The target is a putative pterin-4-alpha-carbinolamine dehydratase from Piscirickettsiaceae, and the stretch used here may be one domain of it: MTTEIALKDQSCETIEKGSKAMIIPRIESYLSQMPGWDVPLDYQTLTKTFSFKNYHQTVAFVNAITWVAHKEDHHPEICFGYNECKVILTTHSIKGISQNDFIMAAKIDALLD
The starting antibody Fv, with each chain numbered sequentially as shown: VH: QVQLVQSGAEVKKPGSSVKVSCKASGGTDNSYAYSWVRQAPGQGLEWMGWINANIDETNYAQKFQGRVIITADESSNTAYMELNSLKSEDTAVYYCAKVKTPYVYDSGSFDYLDGWIWGQGTMVTVSS VL: DIVLTQTPLSLPVSLGDQASISCRSSQSPLQSSRRSYPHWYLQKPGQSPKLLIYKASNRESGVPDRFSGSGSGTDFTLKISRVEAEDLGVYFCSQQYSYKPITFGAGTKLELK

Folding the sequences together gives this model.
């Protein structure tokens, strides 16, 4: 039985100045485990669109994301409407994707369990 | 609104080199990834290589490995493709292309473009 | 390397006809990410290619709804419900499997009978 900690159970960490963005093979490895998340060809952002039955479910999901983002001190860009919520994750200080982006993505997915 | 403007047409002799520039302007300039694609007269599109200057990565098609150098200058939003040891079969239109990074408040990029924004092309003619 | 096979290579039509163009890939897209799904471009004479459909089925901004993309597995289709004069030109599909080389189909020339 593996003892590795699942992404959803990890905690975001402060990114040190001068840190490098995640390399492409690692990004692709995580993406293979995360249905519906996507990375554009510049490998700078991690994105997903979530769909809901109505506005109330959509807003509730947005609020849940903001709670997780506050606790982790790592904040996605969020755009939502009546029944869709679009989430964009990136790590601005490194102009790319970090472990924190994948941790947040996994925690956001877990909100729907 | 991002536009890619490439340097002008060039006529070269076999064995020489060419360096084509591609300047990005207008709109959001969040992406540092550029691809280079060429199209020989009457033929299809051929990918040459890619640079992501943000993560210091380049990747070249096997056919061009050793002859192509792709670079980018972040301060001027300009990418470059240099092709060495030119042959007549290198006569083609050379395109640069850039991925537009999605942005939640820009309605155009909200539809999320996973494809490319293309430059106007640069004709390179190699003749003796 | 991925091979993309387009059929037909030439498609003569009358204005107002429905048109259908096929792209068959030697490899299925990654199931965990739609990023590896094929894109469709239109190239008019003397112009650069213009994106029409990304990730198999999503219309680029400004593309008329008479264009639609579909497909699964290795078989992908671009349809034009009613061909207009501005739609004439060469259609290319493309696919990038992860960060590996991008592959283009040979093209389908949509032309008047």
Every structure and every verdict on binding here is computed, read from modelled complexes and how favorable their interfaces look, and nothing has been measured.

We begin in the heavy chain's third loop, CDR-H3, with Asp111 to Glu in VH. This design is less likely to bind, by the model, so the starting antibody stays the reference. Asp111 only grazes the target's Lys86, and the model can't settle on a placement for Glu111. The negative charge is kept, so the likelier problem is the extra length.

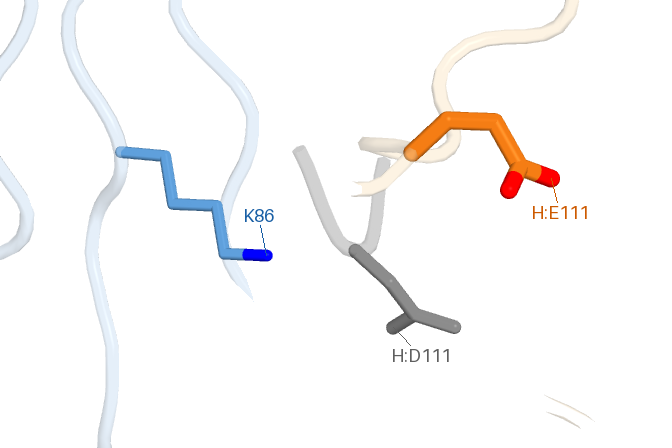
VH Asp111 to Glu, with the old side chain in gray, the new one in orange and the target's Lys86 in blue. Only one of the repeated predictions is pictured each time, with dashes for its possible hydrogen bonds; the text follows the consensus of the predictions, so the two can differ.

Next, still in CDR-H3, we take VH Trp116 to Pro. The mutation is expected to hurt binding, and the reference is unchanged. Trp116 lies against the target's Leu41, a greasy loop residue. Pro116 has no reliable modelled position, so its contacts can't be read, but proline is much smaller and has no aromatic ring, which probably costs hydrophobic cover over Leu41.

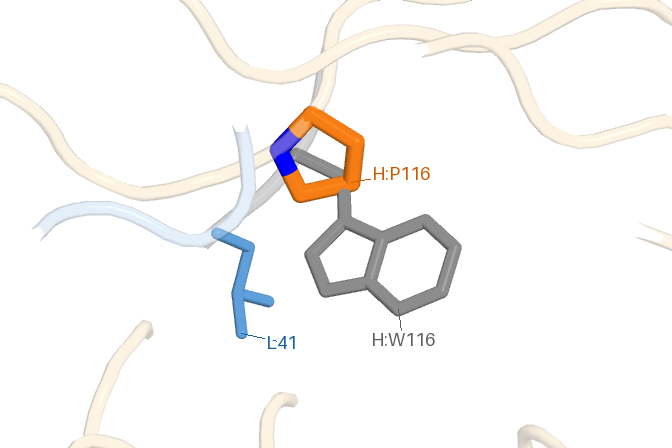
VH Trp116 to Pro beside the target's Leu41.

The next design carries VH Pro102 to Thr, again in CDR-H3. It is predicted to bind more tightly, and it becomes the reference. The new side chain isn't the obvious reason: Pro102 only brushes the target's Pro40, Thr45, Thr47 and Ile88, and Thr102 holds no steady contact at all. The gains are next door. VH Thr101 now packs against Pro40, and VH Tyr103 hydrogen-bonds to Thr45 and packs on Lys86, while VH Ser31 loses its hydrogen bond to the target's Asp42. Perhaps swapping out a rigid proline lets the loop settle better.

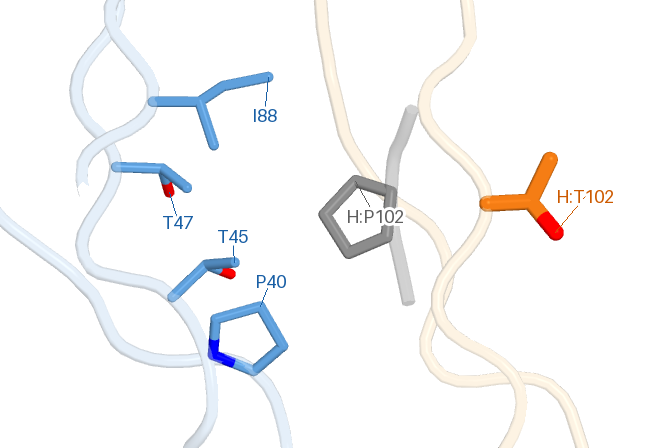
VH Pro102 to Thr, with the target's Pro40, Thr45, Thr47 and Ile88.

Back to position 111, this time with VH Asp111 to Phe. Predicted binding is greatly reduced, and the reference stands. The aspartate's contact with the target's Lys86 is again only marginal, and Phe111 can't be placed with confidence. Phenylalanine is bulkier and also drops the negative charge near a lysine, so size and charge may both count against it.

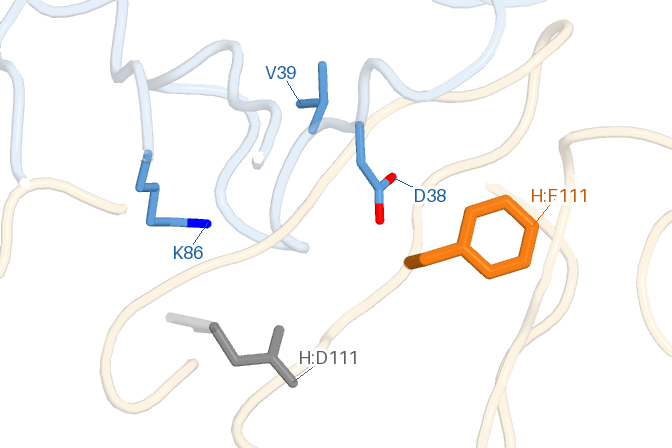
VH Asp111 to Phe, the variant laid onto the earlier design's pose, with the target's Asp38, Val39 and Lys86.

Now the neighbor that gained a contact two designs ago: VH Thr101 to Tyr. This one is predicted to bind more weakly, so we keep the reference. Thr101 packs on the target's Pro40 and hydrogen-bonds to its Asp42. Tyr101 has no trustworthy placement. Tyrosine can hydrogen-bond too, so the suspicion falls on its size.

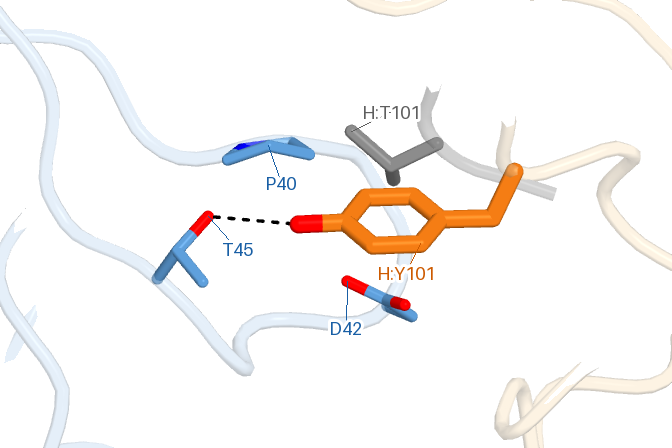
VH Thr101 to Tyr, with the target's Pro40, Asp42 and Thr45.

Further along CDR-H3 comes VH Asp114 to Leu. The mutation is predicted to diminish binding strongly, and it isn't carried forward. Asp114 packs on the target's Pro40 and Leu41, and its side chain hydrogen-bonds to the backbone of Leu41. The model gives no dependable position for Leu114. Leucine suits greasy neighbors, but its side chain can't hydrogen-bond, and that loss plausibly matters most.

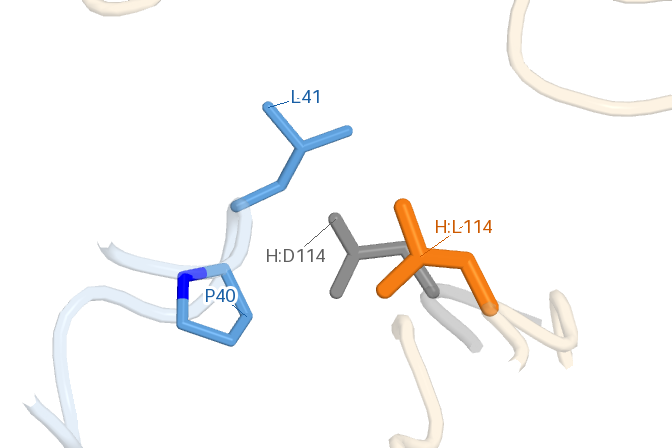
VH Asp114 to Leu, with the target's Pro40 and Leu41.

The next design makes two mutations in VH, Glu57 to His in CDR-H2 and Ser109 to Arg in CDR-H3. Together they are expected to help, and this design becomes the reference. His57 packs on the target's Ile24, a helix residue, just as Glu57 does. Ser109 hardly reaches the target's Glu84, whereas Arg109 packs on it and forms a salt bridge. Opposite charges meeting there is an appealing explanation, but the pair is never split, so neither mutation earns sole credit.

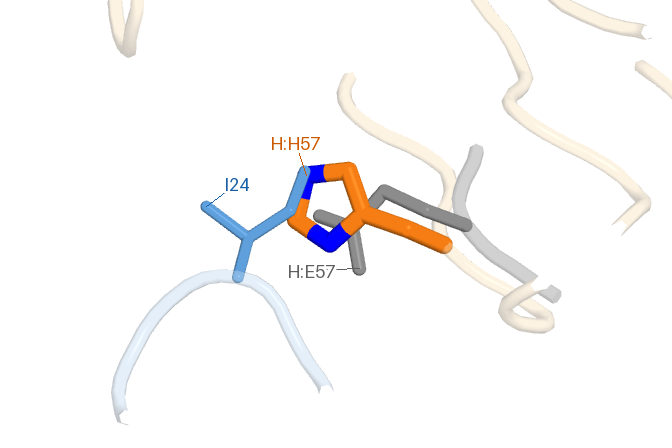
VH Glu57 to His beside the target's Ile24.

Four mutations arrive together here: VH Ile55 to Leu, VH Tyr103 to Thr, VL Tyr97 to Trp and VL Tyr99 to Arg. The design is much less likely to bind, by the model, and the reference holds. In that reference, VH Ile55 packs on the target's Ala21 and Ile24. VH Tyr103 hydrogen-bonds to Thr45 and packs on Thr47, Lys86 and Ile88. VL Tyr99 packs on Ile24 and Glu28, while VL Tyr97 has no steady contact. None of the replacements is placed confidently, so we can't say which does the damage; losing the large aromatic at 103 is one candidate.

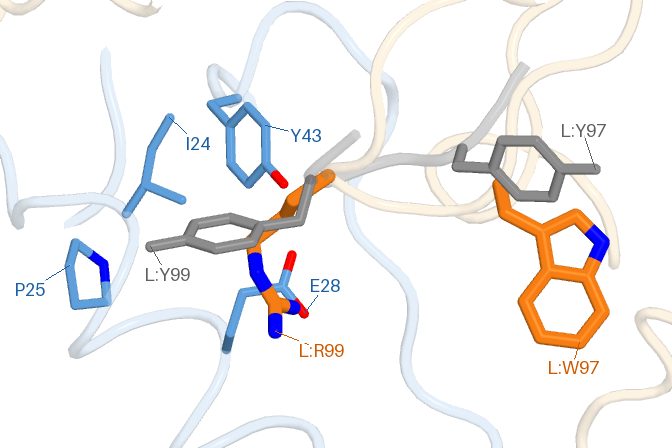
VL Tyr99 to Arg and Tyr97 to Trp, the variant laid onto the earlier design's pose, with the target's Ile24, Pro25, Glu28 and Tyr43.

In CDR-H2, the next mutation is VH Asp56 to Glu. It is predicted to boost binding, and we carry it forward as the new reference. Asp56 makes no steady contact, but Glu56 packs on the target's Lys20 and forms a salt bridge with it. The charge is the same, so the added reach is the likely benefit. It outweighs, in the model, the loss of VH Asn54's packing on Lys95.

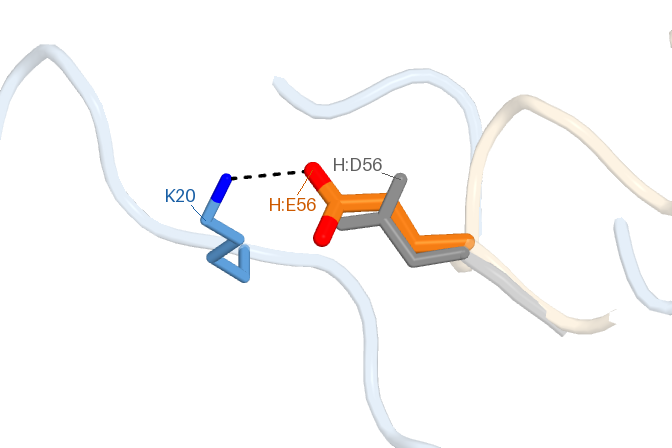
VH Asp56 to Glu, with the target's Lys20.

Another set of four follows: VH Asn52 to Leu, VH Leu113 to Ile, VL Ser33 to Asn and VL Tyr99 to Pro. Predicted binding is improved, and this design is the new reference. The Asn52 side chain hydrogen-bonds to the backbone of the target's Asp42; Leu52 instead packs on Ile24 and Asp42, and VH Trp50 now packs on Leu41. Positions VH 113 and VL 33 have no steady contact before or after. VL Tyr99 gives up its packing on Ile24, and VL Ser98 loses a hydrogen bond to Glu28. More hydrophobic contact around Ile24 and Leu41 from VH may pay for those losses, though the four mutations can't be separated.

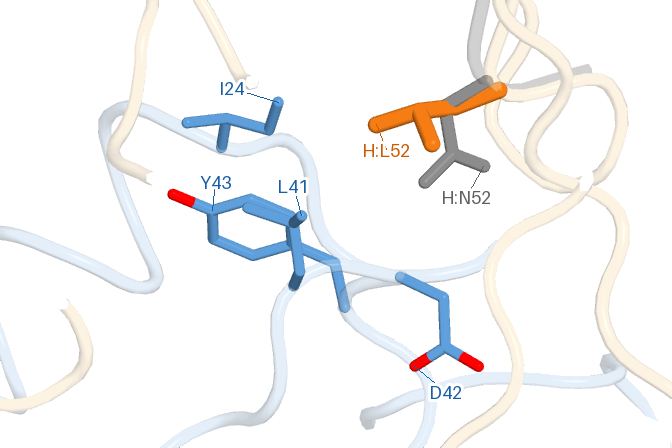
VH Asn52 to Leu, with the target's Ile24, Leu41, Asp42 and Tyr43.

We return to CDR-H3 for VH Phe110 to Leu. This design is predicted to bind far more weakly, and the reference remains. Phe110 packs across the target's strand residues Thr49, Cys79, Phe80, Glu84 and Lys86, and its backbone hydrogen-bonds to Glu84. Leu110 keeps only the packing on Cys79 and Lys86, and VH Arg109 lets go of Glu84 as well. Leucine is still hydrophobic, so the smaller, non-aromatic side chain probably covers too little.

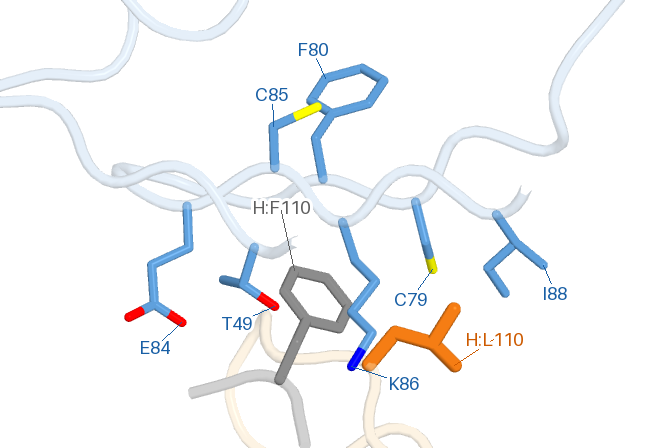
VH Phe110 to Leu, with the target's Thr49, Cys79, Phe80, Glu84, Cys85, Lys86 and Ile88.

The next design combines VH Ala33 to Leu, VH Tyr103 to Arg, VH Gly108 to Ser and VL Arg35 to Gln. Predicted binding falls sharply, and nothing is carried forward. Ala33 packs on the target's Asp42, and Gly108 just touches Asn83 and Glu84. Tyr103 has its hydrogen bond to Thr45 and its packing on Thr47, Lys86 and Ile88. VL Arg35 forms a salt bridge with Glu28 and hydrogen-bonds to the backbone of Val39. No new side chain has a clear position. Arg103 near Lys86 and the lost charge at VL 35 both look unfavorable, but the blame can't be divided.

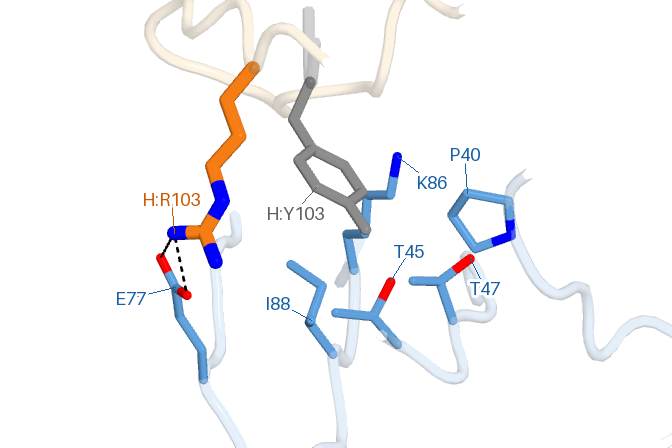
VH Tyr103 to Arg, with the target's Pro40, Thr45, Thr47, Glu77, Lys86 and Ile88.

Now VH Tyr112 to Leu, alone. The mutation is expected to hurt badly, so the reference stays put. Tyr112 packs on the target's Asp38, Pro40 and Thr47; Leu112 keeps Pro40 and Thr47 but loses Asp38. VL Arg34 picks up packing on Asp38, yet VH Arg109 loses its packing on Glu84. Leucine's smaller, non-aromatic side chain is a reasonable suspect.

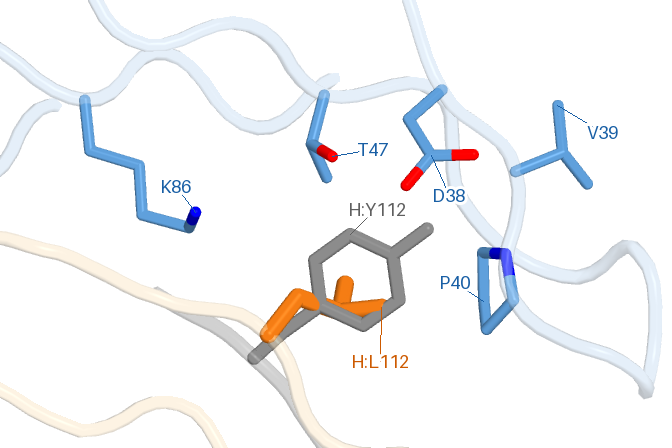
VH Tyr112 to Leu, with the target's Asp38, Val39, Pro40, Thr47 and Lys86.

Position 101 comes round again, with VH Thr101 to Gln. By the model, binding becomes much less likely, and the reference is kept. Gln101 still packs on the target's Pro40, as Thr101 does. The losses are at its neighbors: VH Val99 from Asp42, Phe110 from Thr49 and Tyr112 from Asp38. A longer side chain may be pushing the loop out of place.

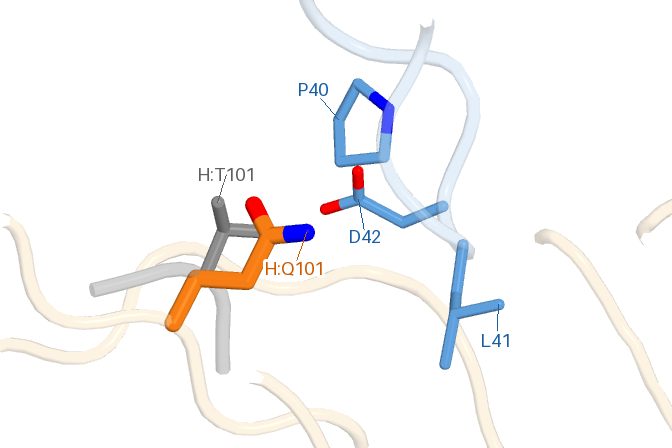
VH Thr101 to Gln, with the target's Pro40, Leu41 and Asp42.

Here are two VH mutations, Ser31 to Glu in CDR-H1 and Phe110 to Asn in CDR-H3. The design is predicted to bind much more weakly, and it is set aside. Ser31 packs on the target's Asp42, and Phe110 has the broad strand contacts described earlier. Neither replacement is placed reliably. Asparagine is small and polar where leucine already fails, and Glu31 would bring negative charge toward Asp42, so either could contribute.

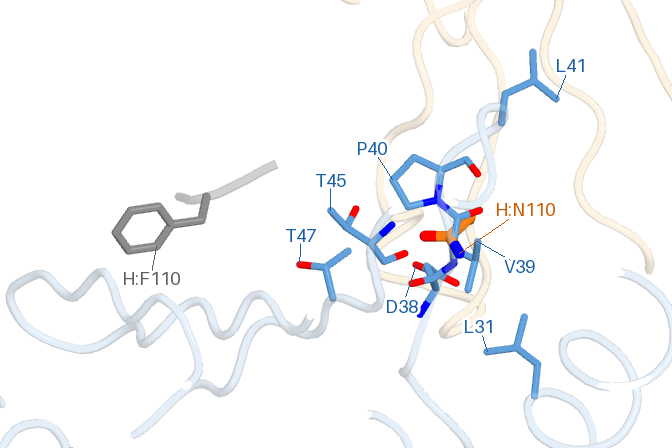
VH Phe110 to Asn, the variant laid onto the earlier design's pose, with the target's Leu31, Asp38, Val39, Pro40, Leu41, Thr45 and Thr47.

That leaves the design with VH Asn52 to Leu and its three companion mutations, built on the earlier gains, as the overall best. It is predicted to bind far better than the starting antibody: VH: QVQLVQSGAEVKKPGSSVKVSCKASGGTDNSYAYSWVRQAPGQGLEWMGWILANIEHTNYAQKFQGRVIITADESSNTAYMELNSLKSEDTAVYYCAKVKTTYVYDSGRFDYIDGWIWGQGTMVTVSS VL: DIVLTQTPLSLPVSLGDQASISCRSSQSPLQSNRRSYPHWYLQKPGQSPKLLIYKASNRESGVPDRFSGSGSGTDFTLKISRVEAEDLGVYFCSQQYSPKPITFGAGTKLELK

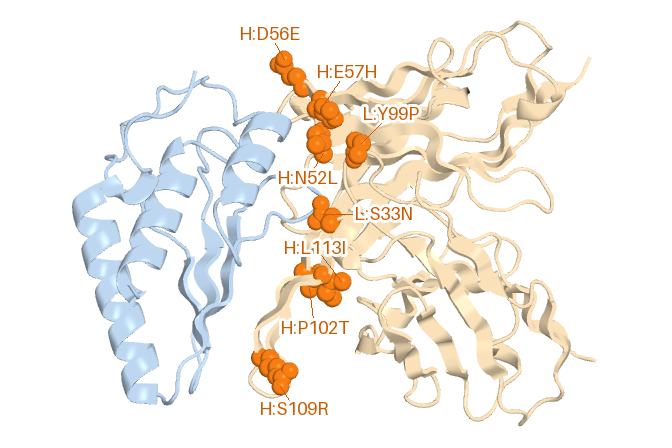
The whole final complex, with the target in pale blue, the binder in pale orange and the side chains that differ from the start as orange spheres.

So what does this target want from a binder? The predictions favor a CDR-H3 that covers the loop around Pro40 and Leu41 and reaches the strands near Glu84 and Lys86. They favor large aromatics at VH 110 and 112, where leucine alone is costly, and Trp rather than Pro at 116. They favor Asp at 114, where a polar partner for the Leu41 backbone sits among greasy contacts. At 101 they favor compact Thr over Tyr or Gln, and at 111 Asp over Glu or Phe.

Charge should be matched to the target's. Glu at VH 56 suits Lys20, and that mutation is tested alone. Arg at VH 109 suits Glu84, but arrives with His57. Leu at VH 52 suits Ile24, though it comes in a group of four. Keeping Tyr at VH 103 and Arg at VL 35 looks prudent, since their replacements appear only in failing combinations. What to avoid, by these predictions, is trimming the aromatics, crowding position 101, or adding negative charge beside Asp42, the last being an inference from a paired mutation.